The target is a DUF6916 domain-containing protein from Caulobacterales.

Target sequence: MAADFVAPTADTFAPHVGASFRVEGGRHVLALSQVERLENQPGHGNPAFEPFVLIFSGPPGDVLAEGMHTLAREDGEGGIAHDLYLIPVHTPAPGRQDYQAVFN

Starting antibody Fv (VH and VL): VH: EVQLVQSGAEVKKPGSSVKVSCKASGGTFSSHALSWVRQAPGQGLEWMGGILTVFGRTNYAQKFQGRVTITADESTSTAYMELSSLRSEDTAVYYCARREIGGGSLRSWGQGTLVTVSS VL: NFMLTQPHSVSESPGKTVTISCTRSSGSIRSYDVYWYQQRPGSAPTTVIYRDDERPSGVPDRFSGSIDSSSNSASLTISGLKTEDEADYYCQSHKLLIFNVVFGGGTKLTVL

Modelled complex:
């Protein structure tokens, strides 16, 4: 249903912190570990939009390539897949690989 | 490896604008973050802002907010930085730098563009 | 918001060892990776240490990086100093967003 599309906000994702998301096209499952609200940048982008970042955590070793990935809750809740640009970030904690998805 | 080639040196008067270009060659411009960093004579490196080229989303250092505009043209593999309302303290070498894929390092740097602002 | 503070200058003789510090003003130095850049006069910076302590290909093993949580600082150590090591050195980290960069003030290394 395209008629009433609403862009995601931090509140779209906040209830899903701790949930697992399957990455389409492979075997990766990532947990949404953090939703972080960002400081607005006056004069750029949509000034009414509150920017945020999602942190996803997954297994070490087989790092997803930076780029567009389609993620859906593994348990099927909500049914909506999200197309997210994921940026793998160096993760000091052993046994974990983190990724950022940025919404500005 | 990607090479970043910047436009040539410029001499500008106070109150004018400058637009520096940064063209990627030897690879794809599908790099997703490109930063602009300046260095005044005898001074350190100062981050000005960056762009996620696939989305056209920008982030600027607060010091430059309202004076800097960073854009990218995927079709020509070229990024631009425009700085307006120039002052003498804007005299600096301006670098573009591409983030290393999968890390936070600015691995690929352009050769720098000297902008001199003088009356 | 945080700052990275480096000494303005350090000097040492060829063959000796020098350490350049990079102290974070707020939040933990371990929150995000620290990178080190070398800049020779008239040249763009190049990376000598990434992810706190890793060397890119082609960087001699006499360059090393470390983190000290108790002083909330990173360090670049250069052993077996050579005259070619004379350069400016910058530490760099980032805020939450990986492309939102913070540089240290820079350190001029003189090799006598």
């Amino acid at each position: 249903m395209a008629a009433d599309f609403v862009a995601p906000t931090a509140d779209t994702f906040a209830p899903h912190v701790g949930a697992s998301f399957r990455v389409e096209g492979g075997r990766h499952v990532l947990a949404l570990s953090q939703v972080e609200r960002l400081e607005n940048q006056p004069g750029h982008g949509n000034p009414a939009f509150e920017p945020f970042v999602l942190i996803f955590s997954g297994p070490p070793g087989d790092v997803l390539a930076e780029g567009m990935h389609t993620l859906a809750r593994e348990d099927g809740e909500g049914g909506i897949a999200h197309d997210l640009y994921l940026i793998p970030v160096h993760t000091p904690a052993p046994g974990r690989q983190d990724y950022q998805a940025v919404f500005n | 490896e990607v090479q970043l080639v910047q436009s040539g040196a410029e001499v500008k008067k106070p109150g004018s604008s400058v637009k520096v270009s940064c063209k990627a060659s030897g690879g794809t411009f599908s790099s997703h973050a490109l930063s602009w960093v300046r260095q005044a004579p005898g001074q350190g490196l100062e981050w000005m802002g960056g762009i996620l080229t696939v989305f056209g989303r920008t982030n600027y250092a607060q010091k430059f907010q309202g004076r800097v505009t960073i854009t990218a043209d995927e079709s020509t593999s070229t990024a631009y930085m425009e700085l307006s309302s120039l002052r003498s303290e804007d005299t600096a070498v301006y670098y573009c730098a591409r983030r290393e894929i999968g890390g936070g390092s600015l691995r690929s740097w352009g050769q720098g563009t000297l902008v001199t602002v003088s009356s | 918001n945080f700052m990275l503070t480096q000494p303005h200058s350090v000097s040492e003789s060829p063959g000796k060892t020098v350490t350049i510090s990079c102290t974070r003003s707020s939040g933990s130095i371990r929150s995000y990776d620290v990178y080190w850049y070398q800049q020779r006069p008239g040249s763009a910076p190049t990376t000598v240490i990434y992810r706190d302590d890793e060397r890119p290909s082609g960087v001699p093993d006499r360059f090393s990086g470390s983190i000290d949580s108790s002083s909330n600082s990173a360090s670049l150590t250069i052993s077996g100093l050579k005259t070619e090591d004379e350069a400016d050195y910058y530490c760099q980290s980032h805020k939450l967003l990986i492309f939102n960069v913070v540089f240290g003030g820079g350190t001029k290394l003189t090799v006598l």

Every structure and binding effect described here is computed, not measured.

## Mutant 1: H:H32Y, H:I101F and L:I98F

Three aromatic substitutions arrive together: H:H32Y, H:I101F and L:I98F. (H: and L: mark the antibody's heavy and light chains, target residues have no prefix, and each chain is numbered sequentially.) Originally, H:H32 hydrogen-bonds to Y85, H:I101 rests against E66, and L:I98 touches I87 and V89 while its backbone bonds to Q100.

The mutant underperforms the start in silico. The model cannot place it reliably, and no single change can be blamed.

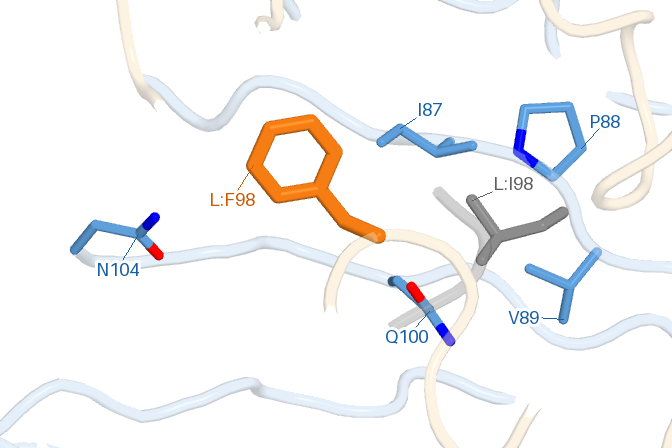
L:I98F laid onto the starting pose near I87, V89 and Q100, with the old side chain gray, the new one orange and target residues blue. Only one of the repeated predictions is pictured each time, with dashes for its possible hydrogen bonds; the discussion ignores those that don't recur across predictions.

## Mutant 2: H:R99L

In CDR-H3, H:R99L replaces an arginine that forms a salt bridge with E66. Predicted affinity falls sharply, and no dependable pose emerges. Leucine cannot pair with a carboxylate, so the lost charge is the likely cause.

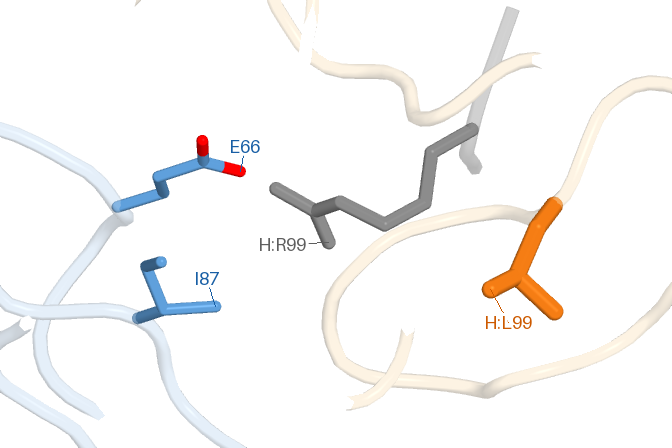
H:R99L beside E66 and I87.

## Mutant 3: L:D33R

L:D33R reverses the charge of a CDR-L1 residue that touches and hydrogen-bonds to H90. The change is predicted to destabilize the complex. Its geometry is uncertain, but a positive side chain may be a poor partner for this histidine.

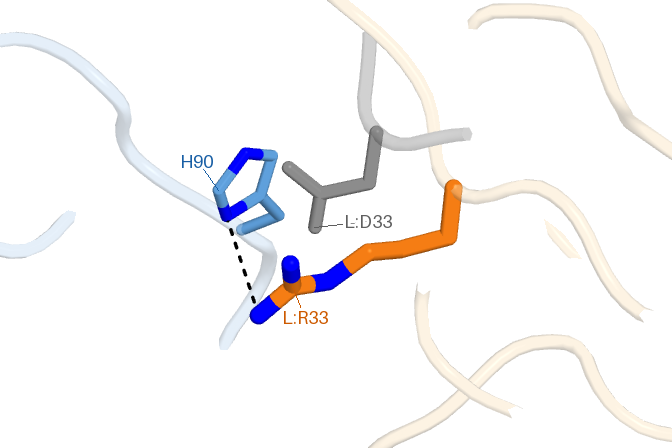
L:D33R next to the target's H90.

## Mutant 4: H:R57F

H:R57F puts a ring in CDR-H2, where arginine lies against N104 and hydrogen-bonds to its backbone. Predicted affinity rises, and this mutant replaces the start as the running best.

The phenylalanine contacts L38, V102, F103 and N104. Covering this largely hydrophobic patch probably repays the lost hydrogen bond. Nearby, H:L52 comes into contact with Y85.

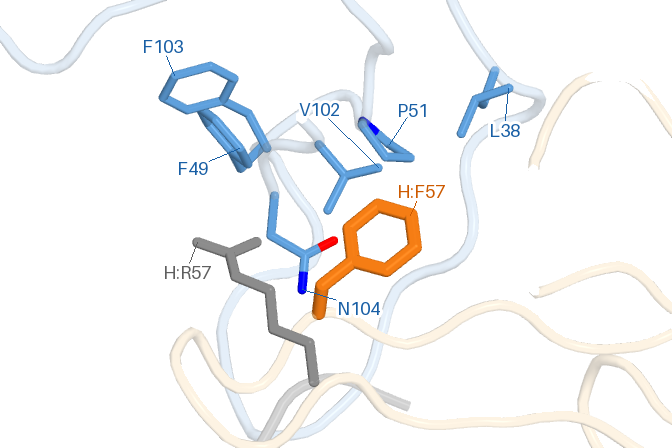
H:R57F among L38, V102, F103 and N104.

## Mutant 5: H:N59H

Two positions along, H:N59H replaces an asparagine that hydrogen-bonds to Q41. The change is predicted to boost binding and is kept. Histidine lies against both L38 and Q41, suggesting that its ring extends the packing around H:F57.

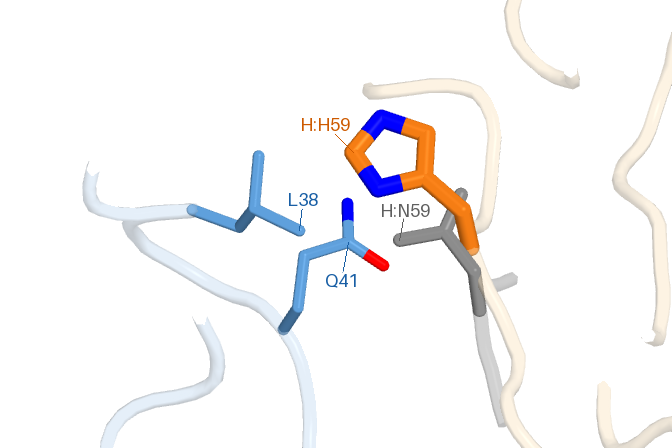
H:N59H with L38 and Q41.

## Mutant 6: H:L52M

H:L52M exchanges the CDR-H2 leucine touching Y85 for another nonpolar residue. By the model, this mutant is much less likely to bind. There is no trustworthy pose to explain why, though flexible methionine may fit against the tyrosine less snugly than branched leucine.

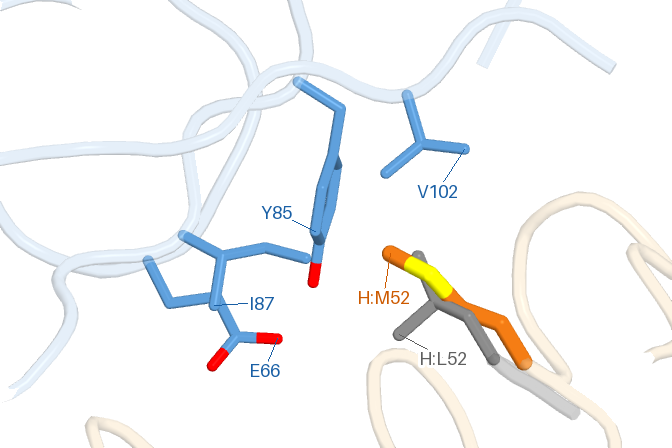
H:L52M near Y85, I87 and V102.

## Mutant 7: L:I98K

L:I98K brings a charge into CDR-L3, where isoleucine currently touches V89 and Q100 and makes a backbone hydrogen bond to Q100. It is predicted to diminish binding greatly. The model finds no convincing arrangement, plausibly because lysine is costly to bury beside nonpolar residues.

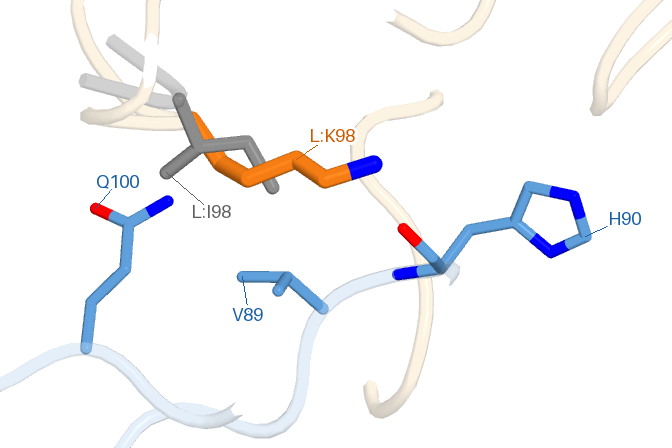
L:I98K near V89, H90 and Q100.

## Mutant 8: H:F55I

H:F55I removes a CDR-H2 ring that sits against Y85 and V102. The mutant outperforms the running best in silico and takes its place.

Isoleucine keeps both contacts. L:L97 now reaches V102 and L:I98 reaches I87, although some heavy-chain contacts disappear, including that of H:F57 with L38. A smaller side chain may let the light chain settle more closely.

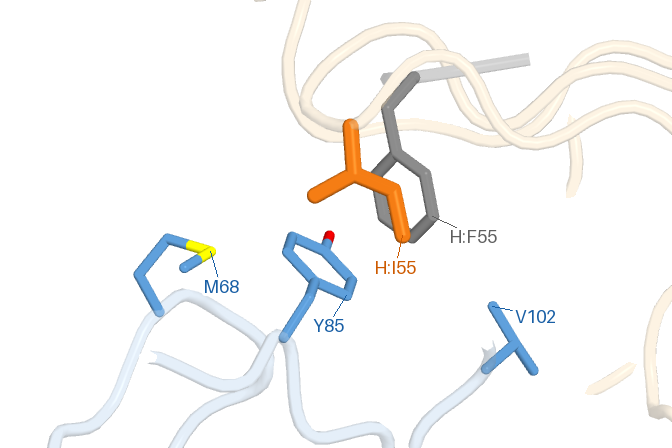
H:F55I beside M68, Y85 and V102.

## Mutant 9: L:I98T

L:I98T puts a smaller, more polar residue in place of the isoleucine, which now touches I87 and Q100. Predicted affinity falls. The backbone bond to Q100 survives but the packing does not, so threonine's similar branching seems insufficient without the nonpolar bulk.

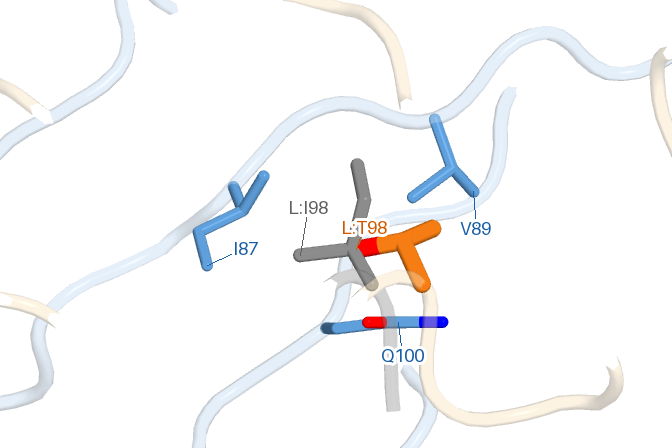
L:I98T with I87, V89 and Q100.

## Mutant 10: L:I98L

L:I98L offers I87 and Q100 an isomer of their usual partner. This mutant underperforms the running best in silico. Leucine still meets I87 but loses both the packing and the backbone bond with Q100, while H:F57 loses F103 and N104. Where the side chain branches appears to matter, even at equal size.

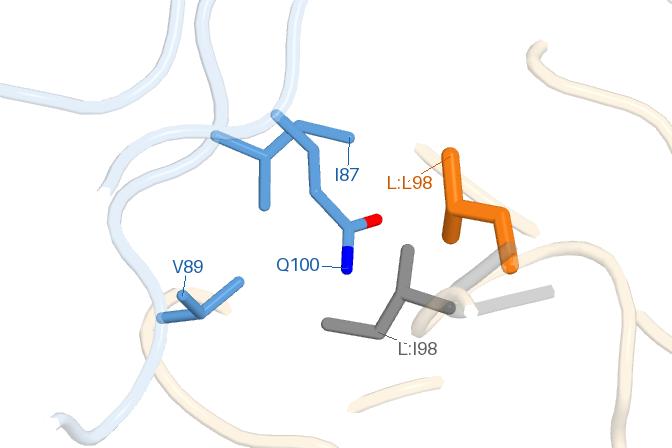
L:I98L beside I87, V89 and Q100.

## Mutant 11: H:E100D, L:S31R and L:I98G

This mutant combines H:E100D, L:S31R and L:I98G. H:E100 only grazes E66, and L:S31 brushes H90 and P92, whereas L:I98 is seated against I87 and Q100. Together, the changes are predicted to destabilize the complex severely.

The pose shifts. Neither H:D100 nor L:G98 holds a steady contact, L:R31 just skims Q34 and P92, and E66 loses its bonds to H:R99 and H:G102. Removing the isoleucine is a plausible cause, but its effect is not isolated.

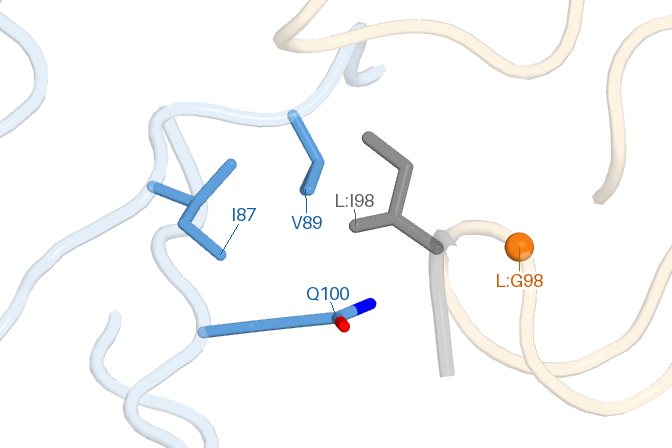
L:I98G near I87, V89 and Q100.

## Mutant 12: L:S31P, L:Y32R and L:I98S

L:S31P and L:Y32R alter two CDR-L1 residues in glancing contact with H90, while L:I98S replaces the partner of I87 and Q100. Predicted affinity falls steeply.

Proline rests on P92, but the other two new residues make no lasting contact. The antibody shifts, separating H:L52 from Y85 and breaking the H:G102 bond to E66. Lost packing at L:98 may contribute, though the other changes could too.

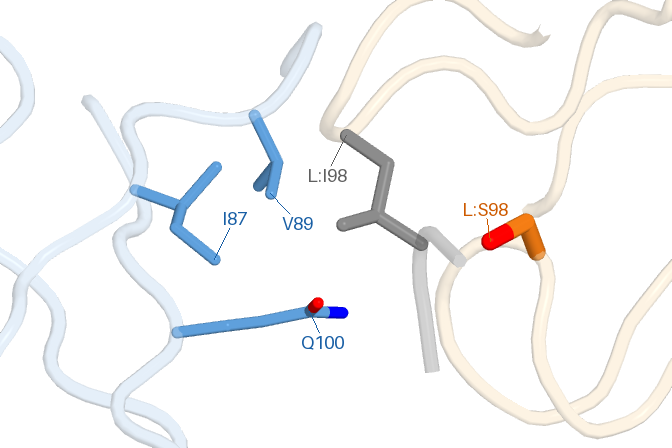
L:I98S with I87, V89 and Q100.

## Mutant 13: H:I55V, H:I101A and L:D33Y

H:I55V trims the residue against Y85 and V102, H:I101A trims one against E66, and L:D33Y enlarges a hydrogen-bonding partner of H90. The combination is predicted to stabilize the complex, and all three changes join the running best.

Tyrosine preserves both the bond and the packing with H90, while the shortened residues retain only faint contacts. Elsewhere, H:F57 regains L38, and framework residues H:Y60 and H:Q62 meet P42 and N40. The smaller side chains may allow this adjustment, but credit belongs to the set.

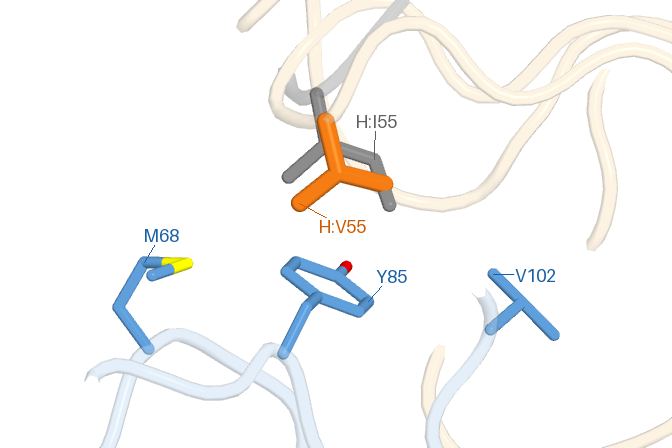
H:I55V near M68, Y85 and V102.

## Mutant 14: L:F99Y

L:F99Y adds a hydroxyl to the CDR-L3 ring that contacts I87 and V102. The model rates this mutant less likely to bind. Tyrosine keeps V102 but loses I87, perhaps because its polar tip sits poorly on this hydrophobic surface.

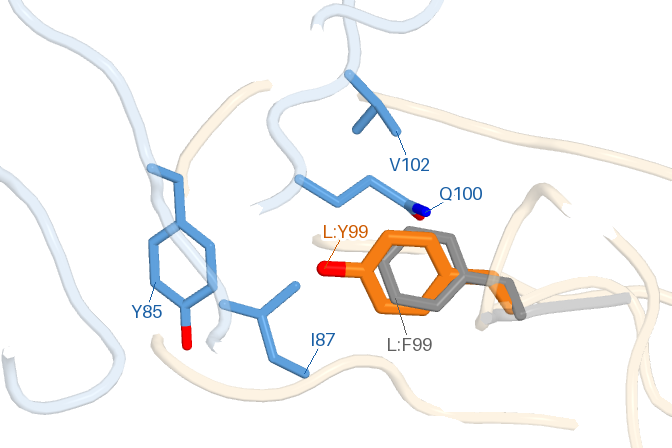
L:F99Y among Y85, I87, Q100 and V102.

## Mutant 15: L:S31D

L:S31D places a negative charge where serine lightly touches H90 and P92. Predicted affinity is essentially unchanged, so serine stays. Aspartate makes the same marginal contacts, as might be expected at the rim of an interface.

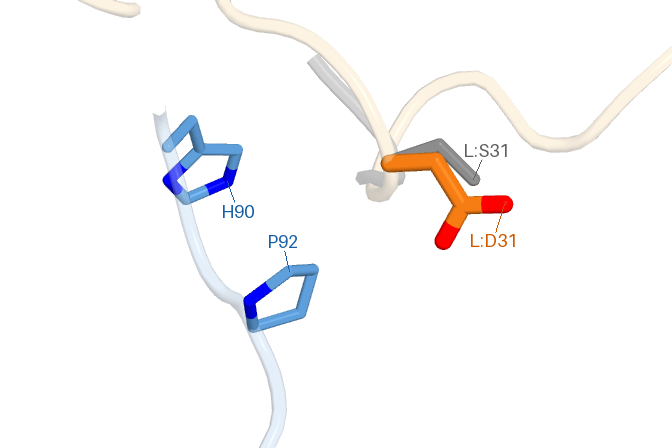
L:S31D beside H90 and P92.

## Mutant 16: L:I98N

L:I98N substitutes an amide for the isoleucine, which in this running best lies against I87 and bonds to Q100 through its backbone. The mutant underperforms by a wide margin in silico. The backbone bond persists, but the I87 contact goes. New hydrogen bonds from the heavy chain apparently cannot offset a polar residue at this nonpolar spot.

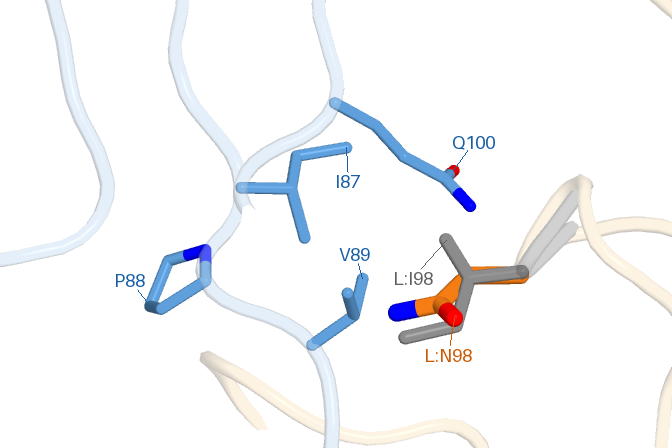
L:I98N near I87, P88, V89 and Q100.

## Mutant 17: L:R30N

In CDR-L1, L:R30N replaces an arginine whose backbone hydrogen-bonds to H90. It performs about as well as the running best in silico and is not carried forward. Asparagine makes the same backbone bond, which probably explains the tolerance, although several heavy-chain contacts slip.

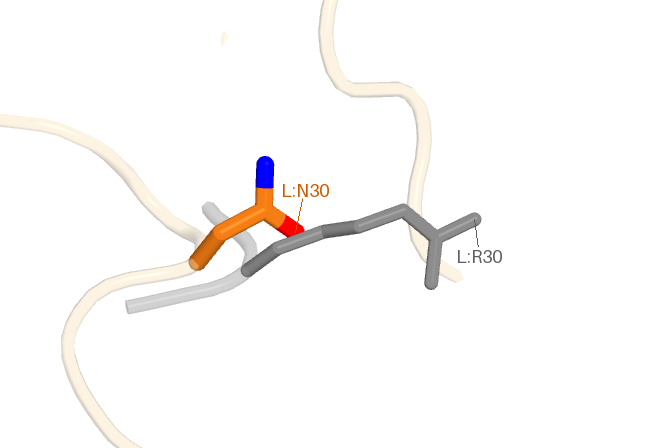
L:R30N, with no target residue close enough to be drawn.

## Mutant 18: H:F57N

H:F57N swaps the ring covering L38, V102 and F103 for a small polar group. The change is predicted to diminish binding substantially.

Asparagine hydrogen-bonds to the V102 backbone and touches N104, but the hydrophobic packing is gone, and H:H59 loses L38 and Q41. As the earlier comparison with arginine suggests, this patch seems to reward nonpolar coverage over a hydrogen bond.

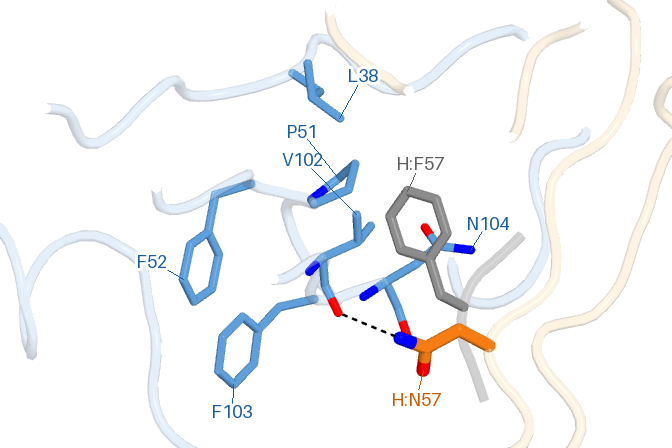
H:F57N among L38, V102, F103 and N104.

## The overall best

Mutant 13 is the best design and far outperforms the start in silico, with a confidently modelled interface. Relative to the start, it carries H:F55V, H:R57F, H:N59H, H:I101A and L:D33Y.

Its sequence: VH: EVQLVQSGAEVKKPGSSVKVSCKASGGTFSSHALSWVRQAPGQGLEWMGGILTVVGFTHYAQKFQGRVTITADESTSTAYMELSSLRSEDTAVYYCARREAGGGSLRSWGQGTLVTVSS VL: NFMLTQPHSVSESPGKTVTISCTRSSGSIRSYYVYWYQQRPGSAPTTVIYRDDERPSGVPDRFSGSIDSSSNSASLTISGLKTEDEADYYCQSHKLLIFNVVFGGGTKLTVL

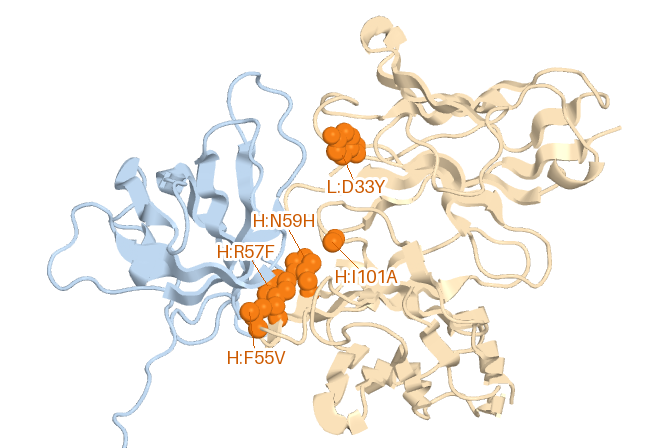
The final complex, with the target pale blue, the antibody pale orange and side chains that differ from the start as orange spheres.

## What this target wants

The predictions favor well-fitted nonpolar side chains across the target's strands and their edges. That means phenylalanine at H:57 over L38, V102 and F103, leucine at H:52 against Y85, isoleucine at L:98 against I87, and phenylalanine at L:99 against I87 and V102. At H:55, isoleucine is preferred to phenylalanine, and valine works in combination with other changes.

Around this core, the model favors specific partners for the target's loops: arginine at H:99 for E66, histidine at H:59 beside L38 and Q41, and a hydrogen-bonding residue such as tyrosine or aspartate at L:33 for H90. L:30 and L:31 each tolerate the polar substitution tested alone.

The changes to avoid, by these predictions, are polar or charged residues at H:57 and L:98, a hydroxyl on L:F99, arginine at L:33 and loss of the E66 salt bridge. Shape counts too, since even methionine at H:52 or leucine at L:98 lowers predicted affinity.